How a nanobody's side chains meet the face of a SnoaL-like domain

The surface the binder covers is a broad, mostly greasy face of the target, built from strands and helices, with one exposed strand edge and a few polar or charged residues around it. The target is a SnoaL-like domain-containing protein from Actinomycetes, and the binder is a nanobody. Nothing here comes from a laboratory: the structures are computed, and each effect is called from how a structure prediction model rates the interface.

Target sequence: MSEEIDLPAVLSELLFGDESTEPLETTLDRLITPTFVQRINGAVYDRVAYIPHVREMRQLVVGGGELTVLEQFSAGSTIAGRYLFRMVPAQGPGMTFESHLFARVEAGRIDRLVEVARQTEDGDFLSAS

Starting nanobody sequence: QVQLQESGGGLVQAGDSLRLSCAASGRSFSSYDFGWFRQAPGKEREFVAGIGVFFAPQHYADFVKGRFTISRDNVKNTVYLQMNSLKPEDTAVYYCAAGRPSDSDFGVEDMDYWGQGTQVTVSS

Computed backbone of the complex, before any changes:
Amino acid sequence: MSEEIDLPAVLSELLFGDESTEPLETTLDRLITPTFVQRINGAVYDRVAYIPHVREMRQLVVGGGELTVLEQFSAGSTIAGRYLFRMVPAQGPGMTFESHLFARVEAGRIDRLVEVARQTEDGDFLSAS
Amino acid sequence: QVQLQESGGGLVQAGDSLRLSCAASGRSFSSYDFGWFRQAPGKEREFVAGIGVFFAPQHYADFVKGRFTISRDNVKNTVYLQMNSLKPEDTAVYYCAAGRPSDSDFGVEDMDYWGQGTQVTVSS
């Protein structure tokens, strides 16, 4: 049985959250499955590899972040979408990424992410209209 | 600290394919940007391909023209360069390199750790 999740809220919590109120591993237990796998561009992560990855990403974007939903669709246990991530690292200028992804949801948690993403600037993608 | 070891080089003919591997040791593999660079005799080391931490964006030098693909397996702590349609001009020592994530692209001076290199020789 599939469960609906607020995927943008989950992604935002993963990328822009912190451990001030909850340890990261506890947060991940709420948001992803024990069998979680992410494939993004030419990279793959399982749950074990994902933990240090999320921790490092959060530390590198302490200057701020924003997620914009460009498009999103759901069918059964799958959510497909196109998202714009704006991130401000502790050092250096802000960065923008456009991500196209498919998320598989199991019992209210993400079990699989398959993504293609590119670094971009605001004017080189179709806006959500 | 990250230690890098390339493998998979060799002598091939024009049009052949090779897959280079870069085994990385260290706790922070998933925290680094990785790149492949190459150096032909008498030339400066030049960027070939890179893959970043933030959303794993892939970057390629213009001379690659879709022939090479970089990937990273964060479960096996390994970076790959799949090289197809090899040309004699691709003959070089290929180096794997790692650097901390930043707004910098894959410049030679942005990489903190380097492997020893693996020779790729493409005969005509």

Residues are numbered sequentially along each chain, not by an antibody scheme. In the starting model, CDR2 does most of the work. The binder's F54 lies against the target's M57, L60, V61, M87, M95 and F97, and its neighbor F55 against L15, I40, F85, M87, F97 and A117. The backbones of F55 and A56 hydrogen-bond to the target's N41. Framework residues R72 and N74 pair backbone to backbone with the target's G42 and V44, while S31 in CDR1 meets E56 and P101 in CDR3 meets L60.

Each mutant below is compared with the parent sequence, which is the best design so far. A mutant expected to bind more strongly becomes the new parent; otherwise the parent stays.

What happens when S31T in CDR1 is combined with R100P in CDR3?

Prediction: this mutant is expected to be a weaker binder, so the parent sequence stays. In the parent, S31 rests against the target's E56, and R100 has no lasting contact. The mutant is not placed reliably at either position, so the contacts cannot say which change does the harm.

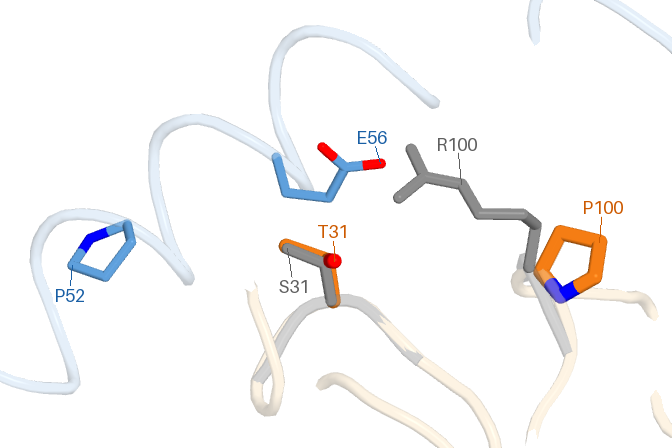
S31T and R100P laid onto the parent's pose, near the target's P52 and E56 (old side chains gray, new ones orange, target residues blue). Dashes in these pictures mark polar contacts in a single prediction; the discussion ignores those that don't recur across predictions.

Two neighbors in CDR2 change next, A56G and P57Y. How does the pair compare with the parent?

Prediction: a weaker binder is expected, and the parent is kept. A56 touches the target's I40 and its backbone hydrogen-bonds to N41, while P57 only grazes N41 and F97. Neither new residue is modelled with confidence, so the cause stays open.

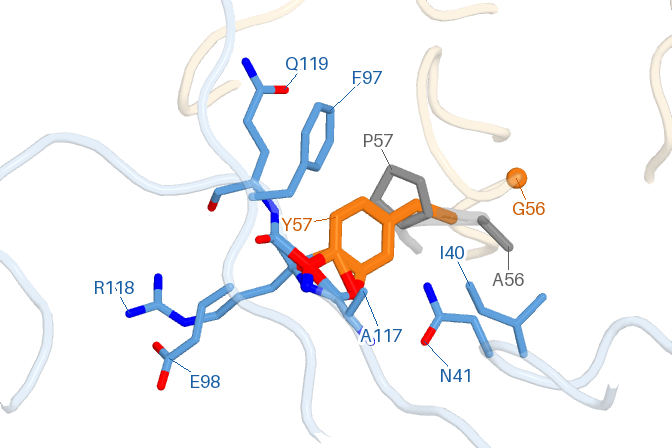
P57Y and A56G beside the target's I40, N41, F97 and R118.

Suppose position 57 changes alone, with P57I. Does isoleucine suit this spot?

Prediction: P57I is expected to be a far stronger binder, and it becomes the new parent sequence. Where P57 merely grazes the target's N41 and F97, I57 packs against F97, A117 and R118. F55 loses its contact with L15 along the way. A likely reason is that isoleucine offers a larger greasy side chain to F97 and A117.

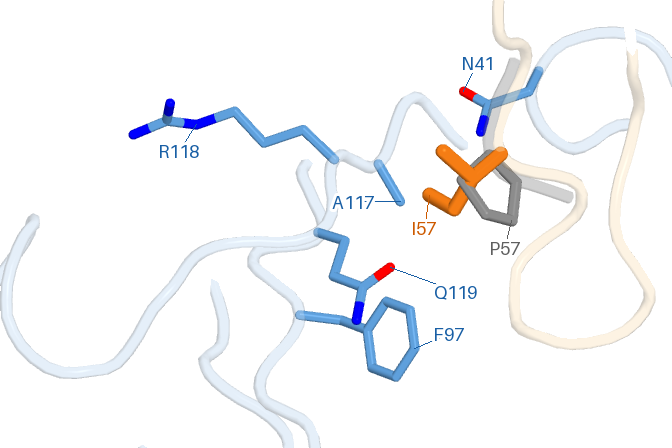
P57I beside the target's N41, F97, A117 and R118.

With I57 now in the parent, what do V53A and I57V do together in CDR2?

Prediction: the double mutant is expected to be a weaker binder, and the parent stands. A53 loses V53's light touches on the target's Y45 and L60, and V57 keeps F97 and R118 but not A117. S31 gains L60, yet I51 and S71 both let go of G42, and A56 lets go of I40. Both changes shorten a greasy side chain, which may weaken the packing, though their shares cannot be separated.

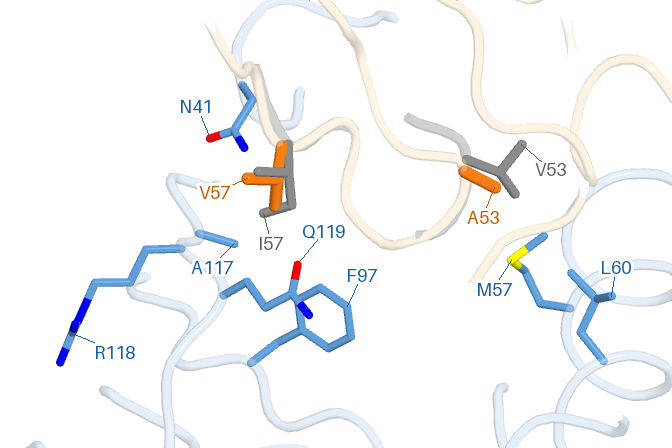
I57V and V53A beside the target's M57, L60, F97 and A117.

Q58 sits at the end of this CDR2 stretch. What does Q58T do?

Prediction: Q58T is expected to bind less well than the parent sequence, which is retained. Q58 only skims the target's N41 and G42, and T58 holds no lasting contact at all. Framework residue D73 also loses its contact with V44. The shorter threonine probably reaches less of the target.

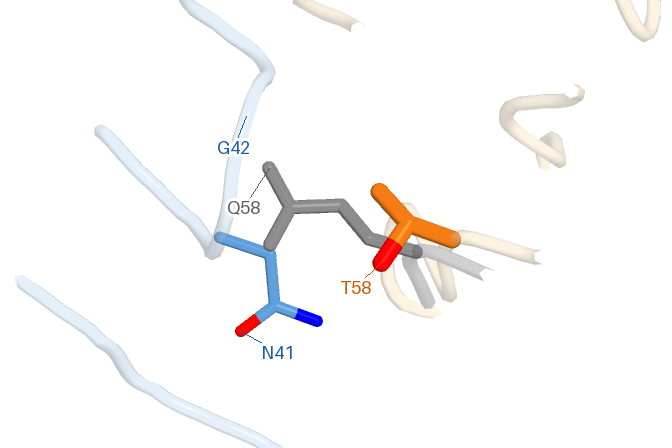
Q58T beside the target's N41 and G42.

Now S31Y in CDR1 is paired with F55H in CDR2. How does this mutant fare?

Prediction: it is expected to be a far weaker binder, so the parent is unchanged. F55 is surrounded by the target's I40, F85, M87, F97, S99 and A117, and S31 sits on E56. The model finds no dependable position for either replacement. Histidine is more polar than phenylalanine, which may suit this greasy pocket badly, but S31Y could also contribute.

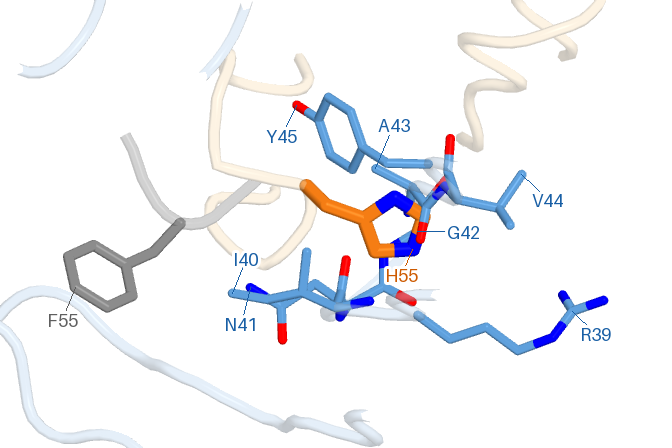
F55H laid onto the parent's pose, near the target's I40, N41, G42 and V44.

Keep S31Y, but make the other change F55L. Does a greasy replacement alter the picture?

Prediction: this mutant too is expected to be a weaker binder, though not by the large margin seen with F55H, and the parent stays. Y31 still meets the target's E56. L55 keeps I40, F97, A117 and the backbone hydrogen bond to N41, but loses F85, M87 and S99, while V53 gains L60. Leucine's smaller, non-aromatic side chain may fill the pocket less well, though S31Y is present as well.

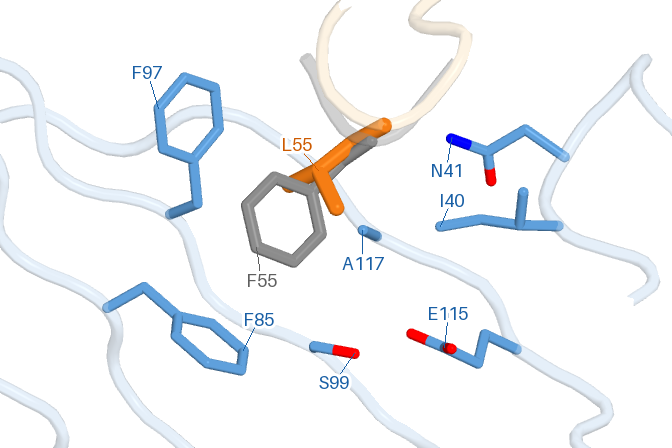
F55L beside the target's I40, F85, F97 and A117.

What if F55L is joined by I57F, which moves the aromatic ring two positions along CDR2?

Prediction: a far weaker binder is expected, and the parent is kept. In the parent, F55 fills its greasy pocket and I57 covers the target's F97, A117 and R118. Neither contact set can be traced in the mutant, whose pose is uncertain, so the two changes cannot be told apart.

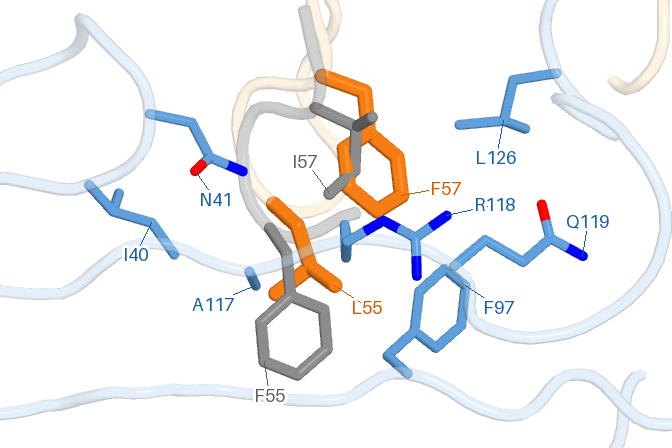
F55L and I57F beside the target's I40, N41, F97 and A117.

The next mutant joins F54N in CDR2 with D103Y in CDR3. What is the effect?

Prediction: the pair is expected to bind far more weakly, leaving the parent as it is. F54 lies on the target's M57, L60, M87, M95 and F97, and D103 touches P93. Both contact sets are lost to an unreliable pose. Polar asparagine is a poor match for so greasy a patch, which may explain part of the loss, but D103Y is not tested separately.

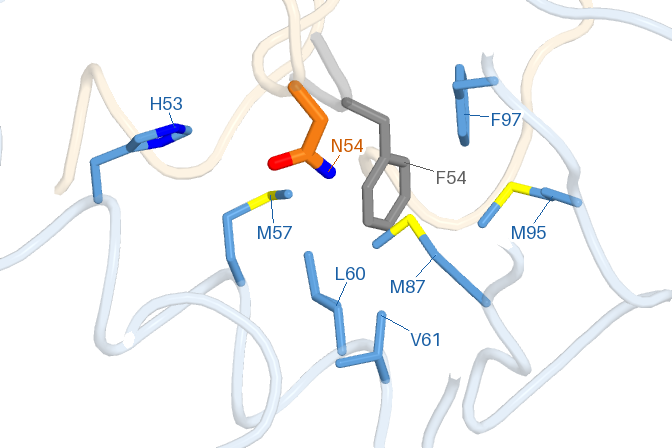
F54N laid onto the parent's pose, near the target's M57, L60, M95 and F97.

Consider I51S in CDR2 together with S102L in CDR3. One change removes a greasy side chain and the other adds one. Where does the balance fall?

Prediction: this mutant is expected to be a far stronger binder, and it becomes the parent sequence. S51 gives up I51's contact with the target's G42, whereas L102 packs on L60, which S102 does not reach. S30 now touches Y45, and its backbone hydrogen-bonds to H53. Q58's side chain hydrogen-bonds to the backbone of N41, while A56's backbone bond to N41 disappears. Leucine's new greasy contact may help, but the changes came together.

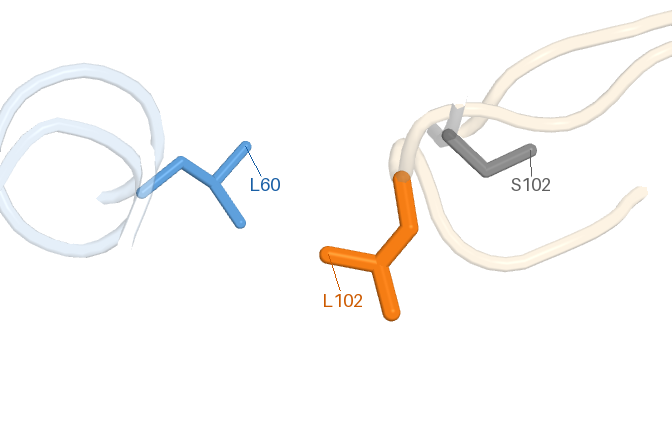
S102L beside the target's L60.

The parent now carries S51, I57 and L102. What do F55Y and A56N do to it?

Prediction: a far weaker binder is expected, so the parent remains. F55 contacts the target's I40, F85, M87, F97, S99 and A117, and A56 contacts I40. No trustworthy placement emerges for either new residue. Tyrosine keeps the ring but adds a polar hydroxyl, which may be unwelcome here; A56N may matter equally.

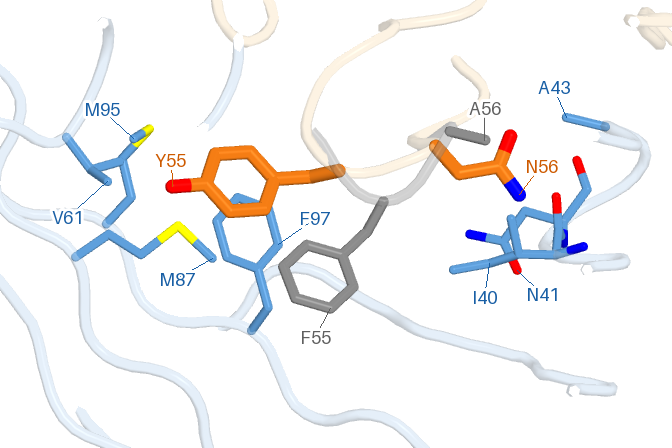
F55Y and A56N laid onto the parent's pose, near the target's I40, N41, M87 and F97.

At position 54, can leucine stand in for phenylalanine? The mutant is F54L alone.

Prediction: F54L is expected to bind about as well as the parent sequence, and it is not carried forward. L54 keeps the target's M57, L60, M95 and F97 but loses V61 and M87. V53 picks up L60, and S30's backbone loses its hydrogen bond to H53. Leucine is smaller but still greasy, which could be why little changes.

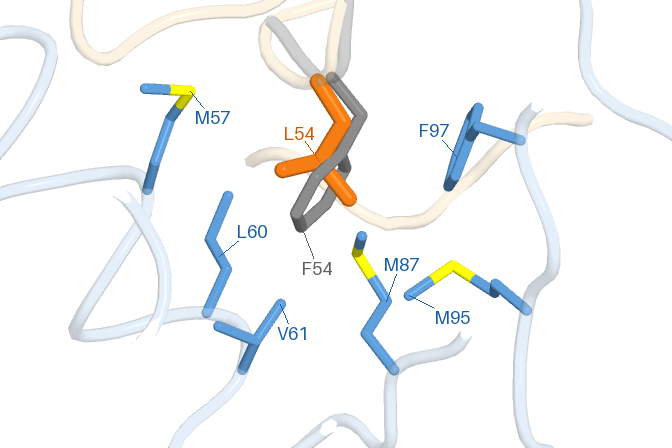
F54L beside the target's M57, L60, M87 and F97.

Now F54L returns with S51I, which restores the isoleucine of the starting design. Does the combination differ from F54L alone?

Prediction: the double mutant is expected to be a stronger binder, and it becomes the parent. I51 again packs on the target's G42, and L54 covers M57, L60, V61, M95 and F97, losing only M87. V53 gains L60, S30 moves from Y45 to P52, and S31 gains a hydrogen bond to E56. The bonds from S30's backbone to H53 and from Q58 to N41's backbone are lost. Since F54L alone is roughly neutral, the gain seems to depend on I51, at least beside L54.

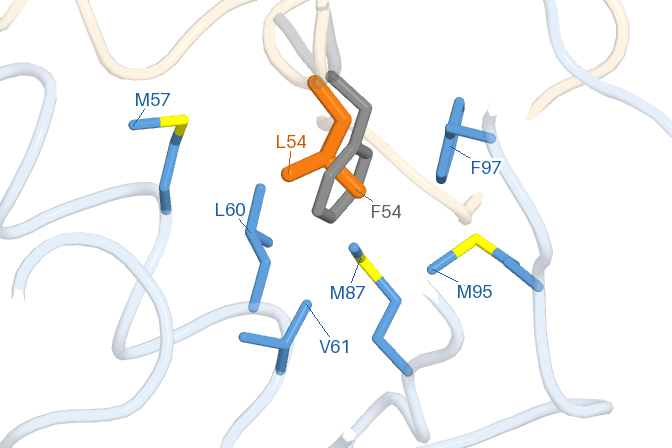
F54L beside the target's M57, L60, V61 and M95.

F55L now appears with no partner. What does it do by itself?

Prediction: F55L alone is expected to be a far weaker binder, and the parent stays. L55 keeps the target's I40, F97 and A117, along with the backbone hydrogen bond to N41, but loses L15, F85 and M87. The larger aromatic side chain probably fills this pocket in a way leucine cannot.

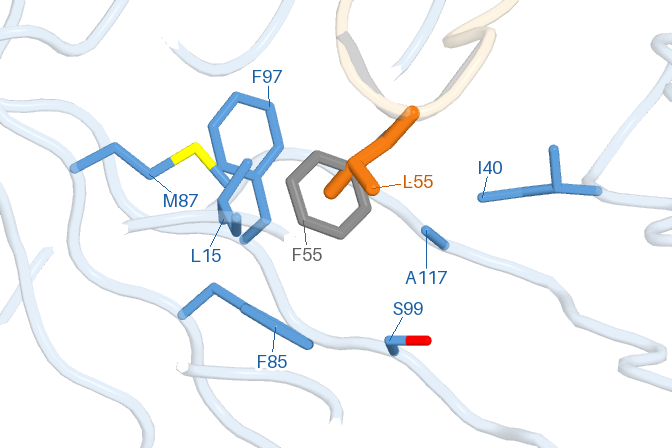
F55L beside the target's L15, I40, F85 and M87.

Next door, the small A56 becomes large and aromatic in A56Y. Is there room?

Prediction: A56Y is expected to bind far more weakly than the parent sequence, which is kept. A56 touches the target's I40, and its backbone hydrogen-bonds to N41; with Y56 the model is unsure of the arrangement. Tyrosine's bulk may be too much for this close spot, though an uncertain pose cannot prove it.

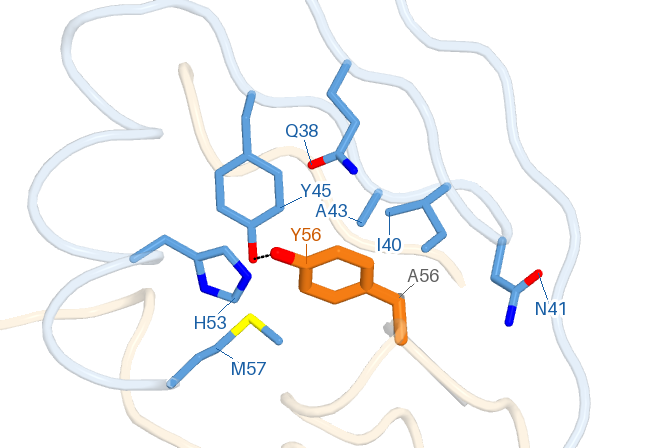
A56Y beside the target's I40, N41, Y45 and H53.

Finally, I57T in CDR2 is combined with L102G in CDR3. What follows?

Prediction: a far weaker binder is expected, and the parent holds. I57's packing on the target's F97, A117 and R118 shrinks to a brush with N41 and F97. L102's packing on L60 and M95 shrinks to a faint touch on L60. S30 also loses P52, and L54 loses V61. Both changes remove greasy surface, a plausible cause, but their effects are not separated.

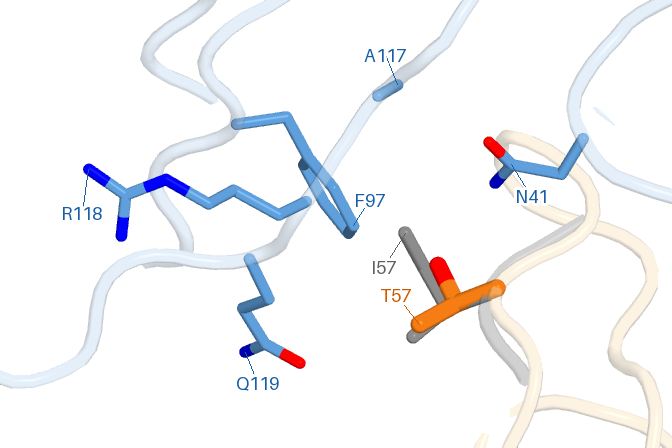
I57T beside the target's N41, F97, A117 and R118.

The best design overall is therefore the S51I and F54L mutant. Relative to the starting nanobody it carries F54L, P57I and S102L, and it is expected to be a far stronger binder.

Final nanobody sequence: QVQLQESGGGLVQAGDSLRLSCAASGRSFSSYDFGWFRQAPGKEREFVAGIGVLFAIQHYADFVKGRFTISRDNVKNTVYLQMNSLKPEDTAVYYCAAGRPLDSDFGVEDMDYWGQGTQVTVSS

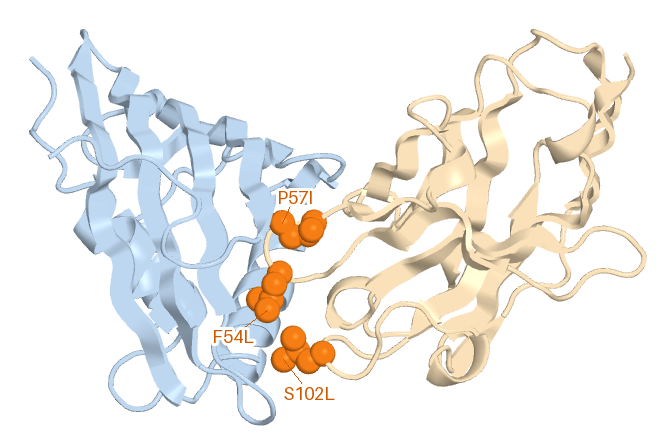
The whole final complex, with the target pale blue, the binder pale orange, and the side chains that differ from the start as orange spheres.

What does this target want from a binder? The predictions favor a greasy CDR2 that fits closely. Position 55 is the most demanding: phenylalanine suits the pocket formed by the target's L15, I40, F85, M87, F97 and A117. Leucine alone is predicted to cost a great deal, and histidine and tyrosine also do badly, though each came with a second change. Position 54 needs a greasy side chain, either phenylalanine or leucine; asparagine fares badly in a pair.

At position 57, isoleucine is clearly favored over proline, and no mutant with valine, threonine, phenylalanine or tyrosine there does better, although all were paired. Position 56 should stay small: alanine is favored, tyrosine alone is strongly disfavored, and glycine and asparagine do poorly in pairs. Isoleucine at 51 is preferred to serine when leucine is at 54. Glutamine at 58 is modestly useful, since threonine is predicted to weaken binding.

In CDR3, leucine at 102 adds contact with the target's L60 and M95 and is probably helpful, though never tested alone. In CDR1, S31 sits well by E56, and neither threonine nor tyrosine improves on it in pairs. The framework pairing of R72 and N74 with G42 and V44 is present in the first and last models but untested, so keeping it is the cautious choice. Above all, avoid polar or undersized side chains facing the greasy patch, and avoid bulk at position 56.